# Side-chain swaps in an antibody against ribosomal protein L7ae

The target is the 50S ribosomal protein L7ae from Ruminococcus.

Target sequence: MNCQQKIINLMTICRKAGKLIIGFDAAKNAVSDGSACCILISEDISDNTLKKIMNISGSIPVIKTGMKCSEAELYFNRKAAVAAVCDKGFARRFGELASQIKG

Starting antibody Fv, numbered sequentially along each chain: VH: QVQLVQSGAEVKETGESLNISCKVSGNNLLFAVISWVRQMPGNGLEWMGRISLFNSKINYRPSFQGHVTISADKSTSTAYLQWRSLKASDTAMYYCARQNFYRSIGTISFYGLRIWGQGTMVTVSS VL: EIVMTQSPLTLPVTPGAPASISCRSSQSLRDSLGLDLLDWYLQKPGQSPQLLIYLASLRASGVPDRFSGSGSGTDFTLKISRVEAEDVGVYYCMQSLEGSDFGQGTRLEIK

Computed backbone of the complex, before any changes:
């Protein structure tokens, strides 16, 4: 299983645990209230949306998932360009997968 | 509130060792990236290197590699800048700053030294 | 290392007038995702540097909208639409594509 598929699988588990918040406005709120530990963005995010994400992220990391926005419908029944991870443990695992360093 | 608090001013002689610190406080400390910046008296800013607390990866400016050591203690969220043998030319203000990044699988891009420490003045007399 | 060249090195400005500072890099600062990894900083007298602009054009939190950044690739510009007395200090550009490198600084002065 490649790194992209491992990230997608982890997103599914993270959402079932109630720790993945999908959507730009919801992610912005999660950053503002301090619950967001990292932000996940789709591979095909527009340059304008990417800059908006960078502007709101503050000091938390932004991680590209490699999943296109349309692919999110297959896994989550909604298009998702942006999501917040609201758990330190999941965020660590996403960071490890993105850097290809085993935790 | 994210803050960077540096250790106090140092007055040293050439040949002595020195370790100065930069403590990171606030949220999201797992992913902190800390850069060190030198400013010699009357001169501009000079990037020395950075350390990622997540995986302890260090990037040095080549001119500083071997002269200084950058390190961190994850348990205290503290970054360090160390000299084994100070030179008079090490007299400078030293800043730490927290750097933002974003990454894709296998790549990382750094931007924005967003939060700066107050600076540590180091004076080395011959 | 990437050479960062600022001009002018000293910029005297009448209060209320616009100011423009140029920064050129020896190679493109565009990363693999199409973002220009170029920042602008201000160091006011006696203070730590502060971030003004990142990713070439995005203003940092709390930075007035009279500051704007533009450019791409190797040529970048910081503009102040109306200089105020509190803007006095030294302005630096910095690249972060390969390590990091600051420009030599531009001292903005009120005349």

All structures and binding effects described here are computed, not measured.

Design 1. With VH S104H + VH R114Y + VL L35I, predicted binding is much weaker than for the starting antibody. Originally, VH S104 rests against target K64, VH R114 grazes target M54 and G58, and VL L35 lies against target L50 and K51. The swaps bring in aromatic rings, remove a positive charge and move a branch closer to the backbone. The variant cannot be placed reliably on the target, so the cause of the loss is unclear.

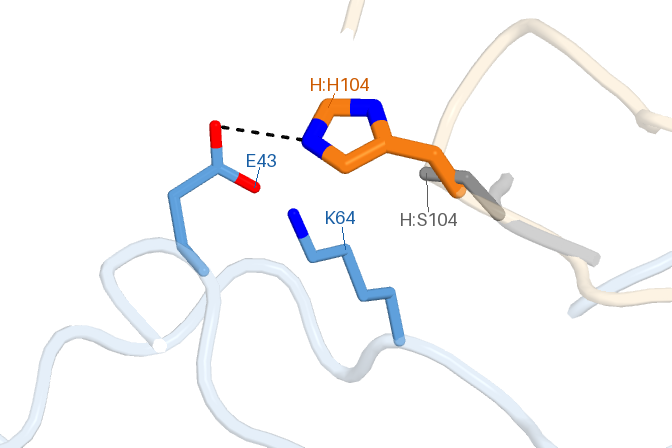
VH S104H near target E43 and K64, with the old side chain in gray, the new one in orange and target residues in blue. Dashes in these pictures mark polar contacts in a single prediction; the text goes by what most predictions agree on, which may be fewer bonds.

Design 2. The modelled interface deteriorates sharply with VH F54L + VH I105V + VL Y54S. In the starting complex, VH F54 covers target R92, G95 and E96, and VH I105 meets target C3, Q4 and I7. VL Y54 touches target M54 and hydrogen-bonds to target N55. Each swap shrinks a contacting side chain, but without a dependable new structure none can be singled out.

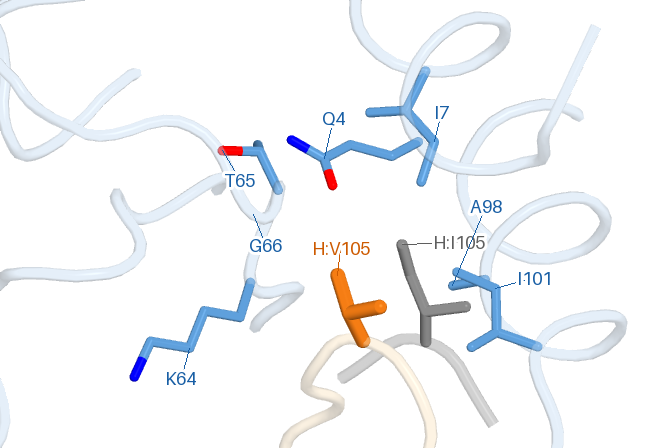
VH I105V among target Q4, I7, K64 and I101.

Design 3. VH N28Y + VH I105W + VL L33E makes predicted binding far weaker. The swaps replace VH N28, which hydrogen-bonds to the backbone of target S59, and add a large ring where VH I105 meets the target's N-terminus. A glutamate in place of VL L33 might seem a natural partner for the adjacent target K64, but leucine can use the greasy stem of that lysine. No trustworthy arrangement emerges to test either idea.

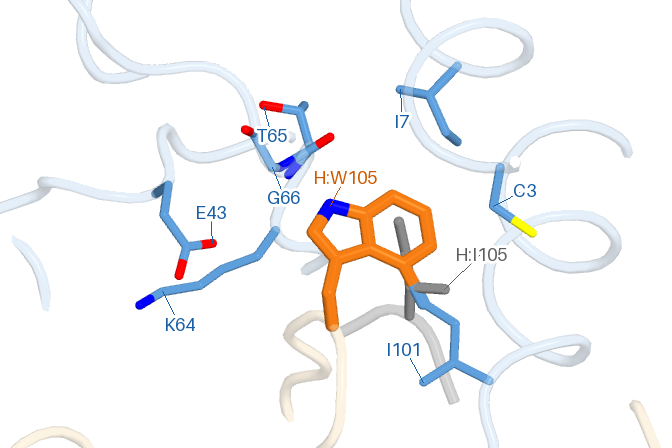
VH I105W with target C3, I7, K64 and I101.

Design 4. VH F54L alone improves the modelled interface greatly and becomes the running best. Where phenylalanine spans target R92, G95 and E96, leucine settles against just G95. Elsewhere, VH R114 gains a hydrogen bond to the backbone of target G58, VL Y54 shifts its hydrogen bond from target N55 to the M54 backbone, and VL L58 leaves target K51. A smaller side chain against this helix may let the whole antibody seat better. The loss in design 2 therefore probably arises from the other swaps or their combination with this one.

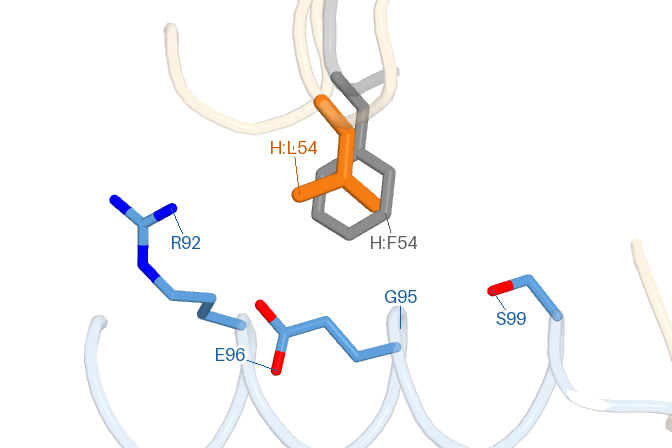
VH F54L beside target R92, G95, E96 and S99.

Design 5. Adding VH L30Q + VH N100R + VH G106V leaves predicted binding much weaker. In the running best, VH L30 leans on target R92, VH N100 hydrogen-bonds to the backbone of target G58, and VH G106 pairs backbone to backbone with target A98. Such close approaches may leave little room for larger residues, though the variant's position is too uncertain to confirm this.

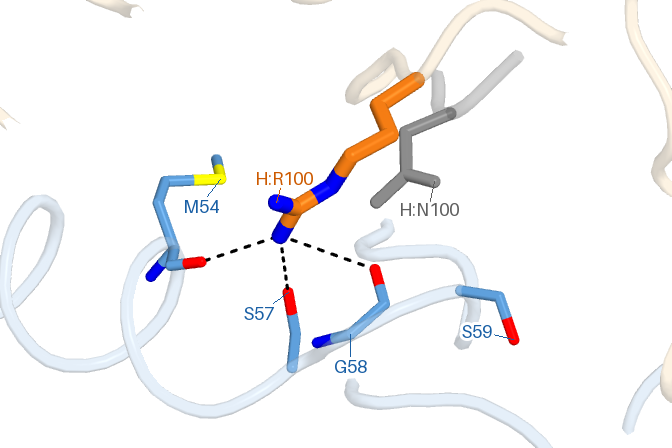
VH N100R near target M54, S57, G58 and S59.

Design 6. Under VH Y111W + VH R114Y + VL Y54H, the modelled interface deteriorates severely. These swaps converge on one patch, where VH Y111 contacts target M54, VL Y54 bonds to that residue's backbone, and VH R114 bonds to the backbone of target G58. There is no reliable new complex to inspect, but changing the reach of these side chains plausibly disrupts the hydrogen bonds.

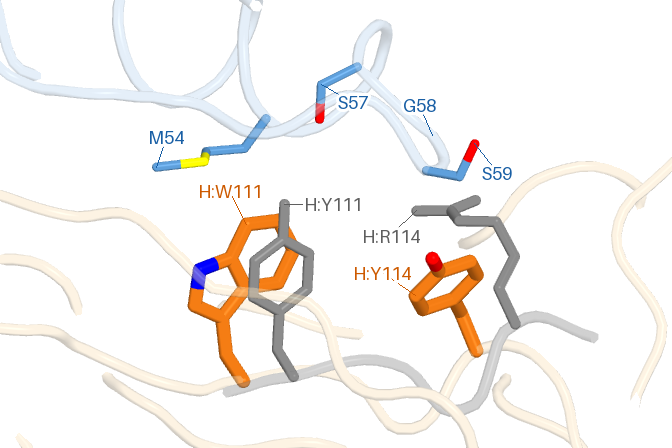
VH R114Y and VH Y111W with target M54, S57, G58 and S59.

Design 7. Predicted binding is weaker with VH R103M + VH G106Y + VL L58M. VH M103 keeps the backbone hydrogen bonds to target V62 and K64 but loses touch with target S99. VH Y106 reaches target I101 and G103 while giving up glycine's backbone bond to target A98, and neighboring VH I105 leaves target C3, Q4 and I7. VL M58 adds contact with target K51, which apparently cannot offset the disturbance in CDR-H3.

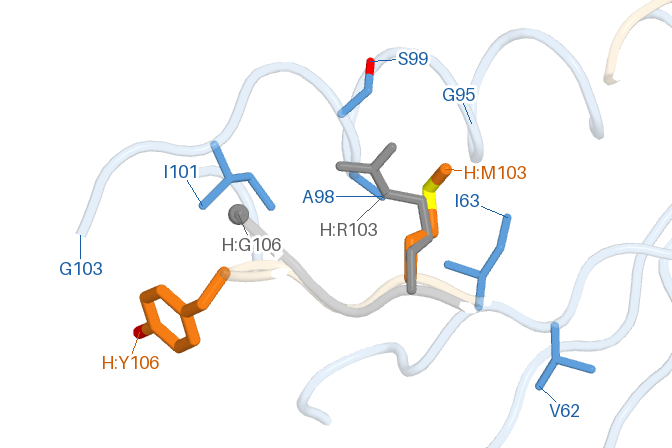
VH R103M and VH G106Y alongside target V62, I63, A98, S99 and I101.

Design 8. VH L30F + VH R103I + VL L97R gives stronger predicted binding, and all three swaps join the running best. Like arginine, VH I103 bonds through its backbone to target V62 and K64 and nestles against target I63, A98 and S99, so a positive charge seems unnecessary here. VH F30 retains the contact with target R92, while VL position 97 has no lasting target contact before or after. Elsewhere, VH N28 gains a hydrogen bond to the backbone of target C37, and VL L35 gains contact with target K51. The benefit cannot be assigned to any one swap.

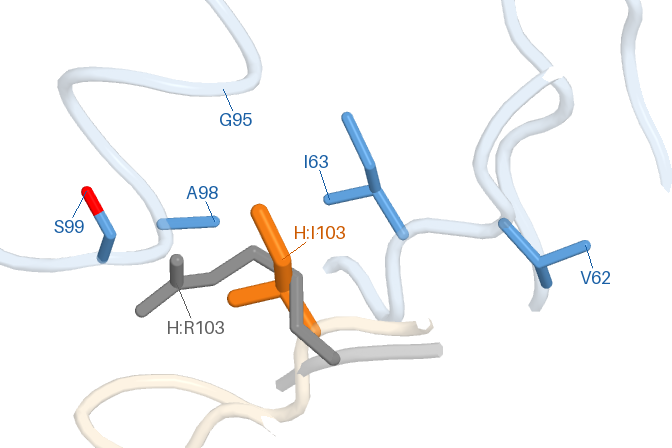
VH R103I beside target V62, I63, A98 and S99.

Design 9. With VH I103M + VH I105T + VL L58S, the modelled interface deteriorates. VH M103 has the same partners as isoleucine, but VH T105 loses target I7 and only skims target I101 and G103. VL S58 trades leucine's packing against target M54 and N55 for a hydrogen bond to N55, and VL L35 loses target K51. The new polar bond may be too little to repay the lost nonpolar contact.

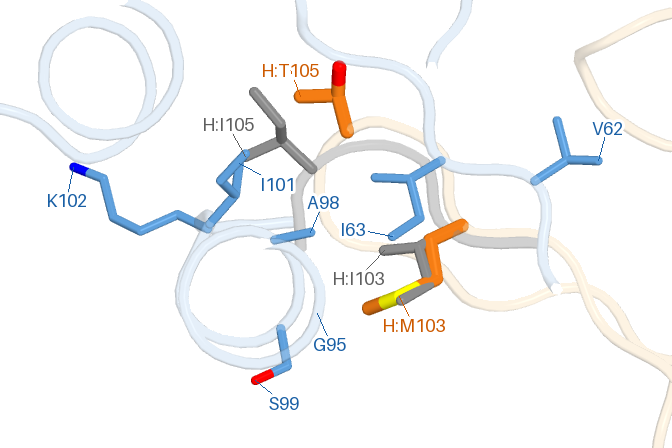
VH I103M and VH I105T near target I63, A98, S99 and I101.

Design 10. The single swap VH N100R makes predicted binding far weaker. Asparagine bonds to the backbone of target G58, and arginine keeps that bond while adding others to target S57 and the M54 backbone. However, VH R114 loses its own hydrogen bond to target G58 and its packing against target G58 and S59. The new arginine seems to displace the existing one, perhaps through crowding or charge repulsion. A residue's gains must be weighed against its neighbors' losses.

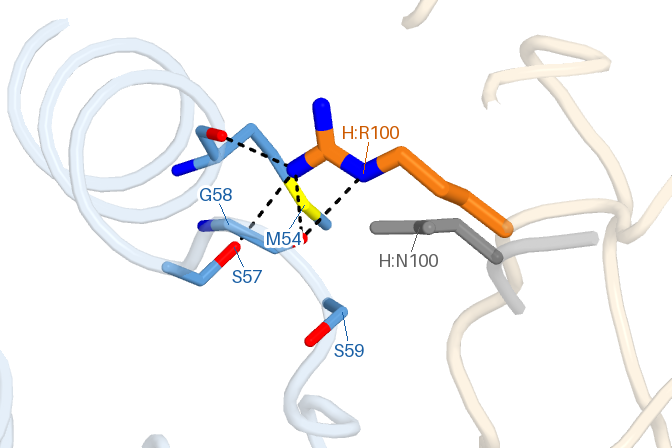
VH N100R with target M54, S57, G58 and S59.

Design 11. The combination VH F31V + VH I105P + VL Y54L causes the modelled interface to deteriorate greatly. The ring of VH F31 bridges target C38, P61, A91 and G95, whereas valine reaches only P61. VH P105 loses target I7, and VL L54 lacks the hydroxyl for tyrosine's bonds to the backbone of target M54 and N55. VH R98 gains a bond to the backbone of target S59, but the combined losses probably outweigh it.

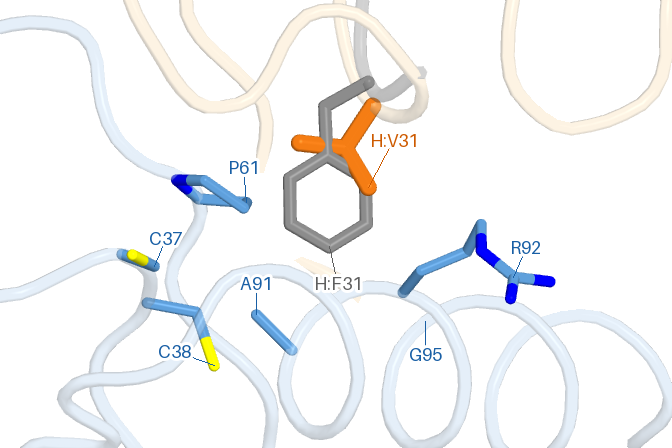
VH F31V among target C38, P61, A91 and G95.

Design 12. The modelled interface improves with VH S104V + VH I105L + VL G34N, which becomes the running best. Serine at VH 104 only brushes target K64 and A98, while valine sits firmly against K64, plausibly using its hydrocarbon stem. VH L105 gives up target I7 for light contact with target K64, T65 and A98. VL N34 just reaches target D47, where glycine has no steady partner, and VH Y102 loses target M54. Valine offers the clearest explanation, but it is not tested alone.

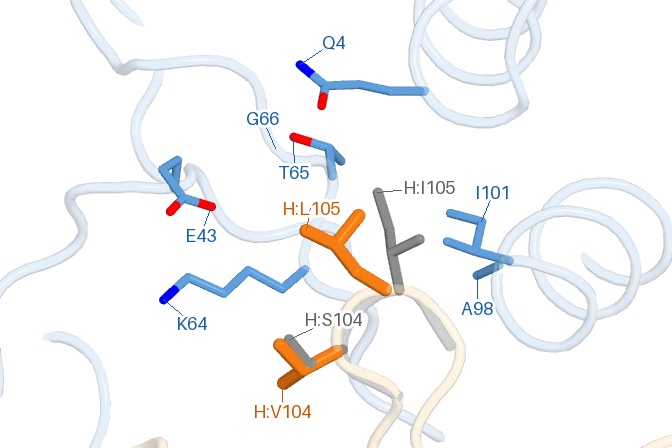
VH I105L and VH S104V near target K64, T65, A98 and I101.

Design 13. VH F30Y + VH L105F + VL L55F yields weaker predicted binding. VH Y30 keeps target K88 and R92 but loses target A91, a nonpolar spot that may suit phenylalanine better. VH F105 reaches target C3. VL F55 stays on target M54, which VH Y111 leaves and VH Y102 regains, so the larger ring may crowd that patch.

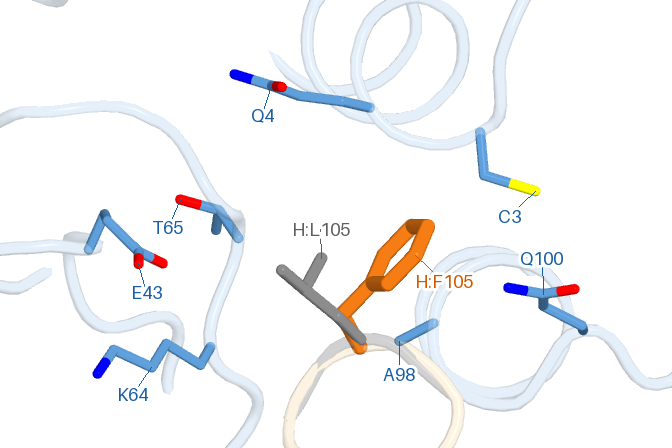
VH L105F with target C3, Q4, K64 and A98.

Design 14. Predicted binding is essentially unchanged by VH L54M, and the running best keeps leucine. Methionine holds the contact with target G95 but drops target E96, while VH F31 loses target C38. Together with design 4, this suggests that a medium-sized aliphatic side chain against target G95 is sufficient.

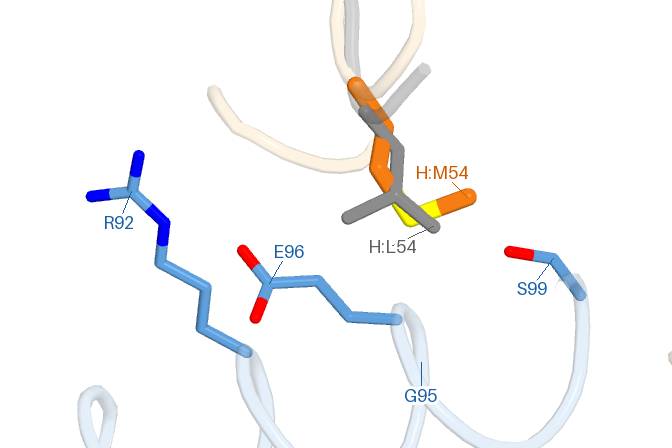
VH L54M beside target R92, G95, E96 and S99.

Design 15. After VL Y54F + VL S57G + VL L58W, the modelled interface deteriorates. Without the hydroxyl, VL F54 loses the hydrogen bond to the backbone of target M54. VL G57 drops a faint contact with target K51, and VL W58 lies against target K51 and N55 instead of M54 and N55. VH R114 also loses its packing against target G58. The missing hydroxyl is a plausible cause, though its effect is not isolated.

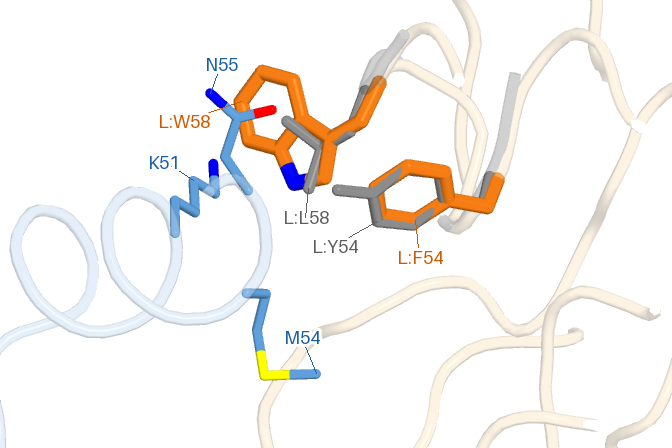
VL L58W and VL Y54F near target K51, M54 and N55.

The overall best is design 12, with predicted binding far stronger than at the start and a confidently modelled interface. It carries VH L30F + F54L + R103I + S104V + I105L and VL G34N + L97R.

Final sequences: VH: QVQLVQSGAEVKETGESLNISCKVSGNNLFFAVISWVRQMPGNGLEWMGRISLLNSKINYRPSFQGHVTISADKSTSTAYLQWRSLKASDTAMYYCARQNFYIVLGTISFYGLRIWGQGTMVTVSS VL: EIVMTQSPLTLPVTPGAPASISCRSSQSLRDSLNLDLLDWYLQKPGQSPQLLIYLASLRASGVPDRFSGSGSGTDFTLKISRVEAEDVGVYYCMQSREGSDFGQGTRLEIK

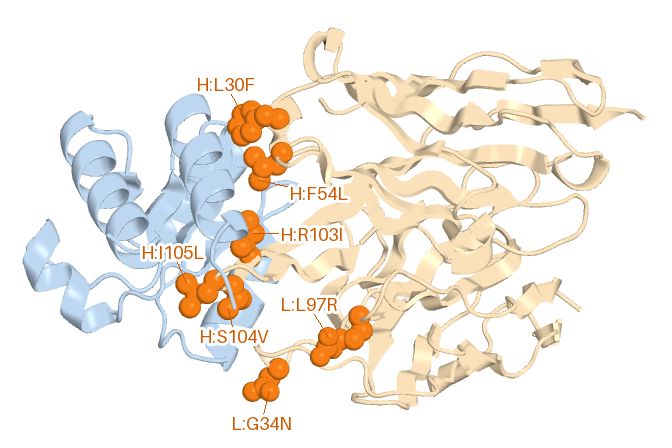
The whole final complex, with the target in pale blue, the antibody in pale orange and side chains that differ from the start as orange spheres.

Against this target, the predictions favor a CDR-H3 anchored through its backbone, with VH 103 bonded to target V62 and K64 and VH G106 to target A98. Branched nonpolar residues at VH 103 to 105 suit this arrangement, although they arrive in combined swaps. Along the target helix from K88 to E96, the favored residues are phenylalanine at VH 30 and 31 and leucine or methionine at VH 54. Around target M54 and G58, the best model uses hydrogen bonds from VH N100, VH R114 and VL Y54 to the target backbone, supported by VH Y111 and leucines at VL 55 and 58. Leucines at VL 33 and 35 cover target L50 and nearby lysines.

The clearest things to avoid, from single swaps, are phenylalanine at VH 54 and arginine at VH 100. Combined swaps also argue, less directly, against shrinking VH F31, enlarging VH G106, or replacing VH R114 or VL Y54. Overall, the predictions favor well-fitted nonpolar side chains that leave the hydrogen bonds to the target's backbone intact.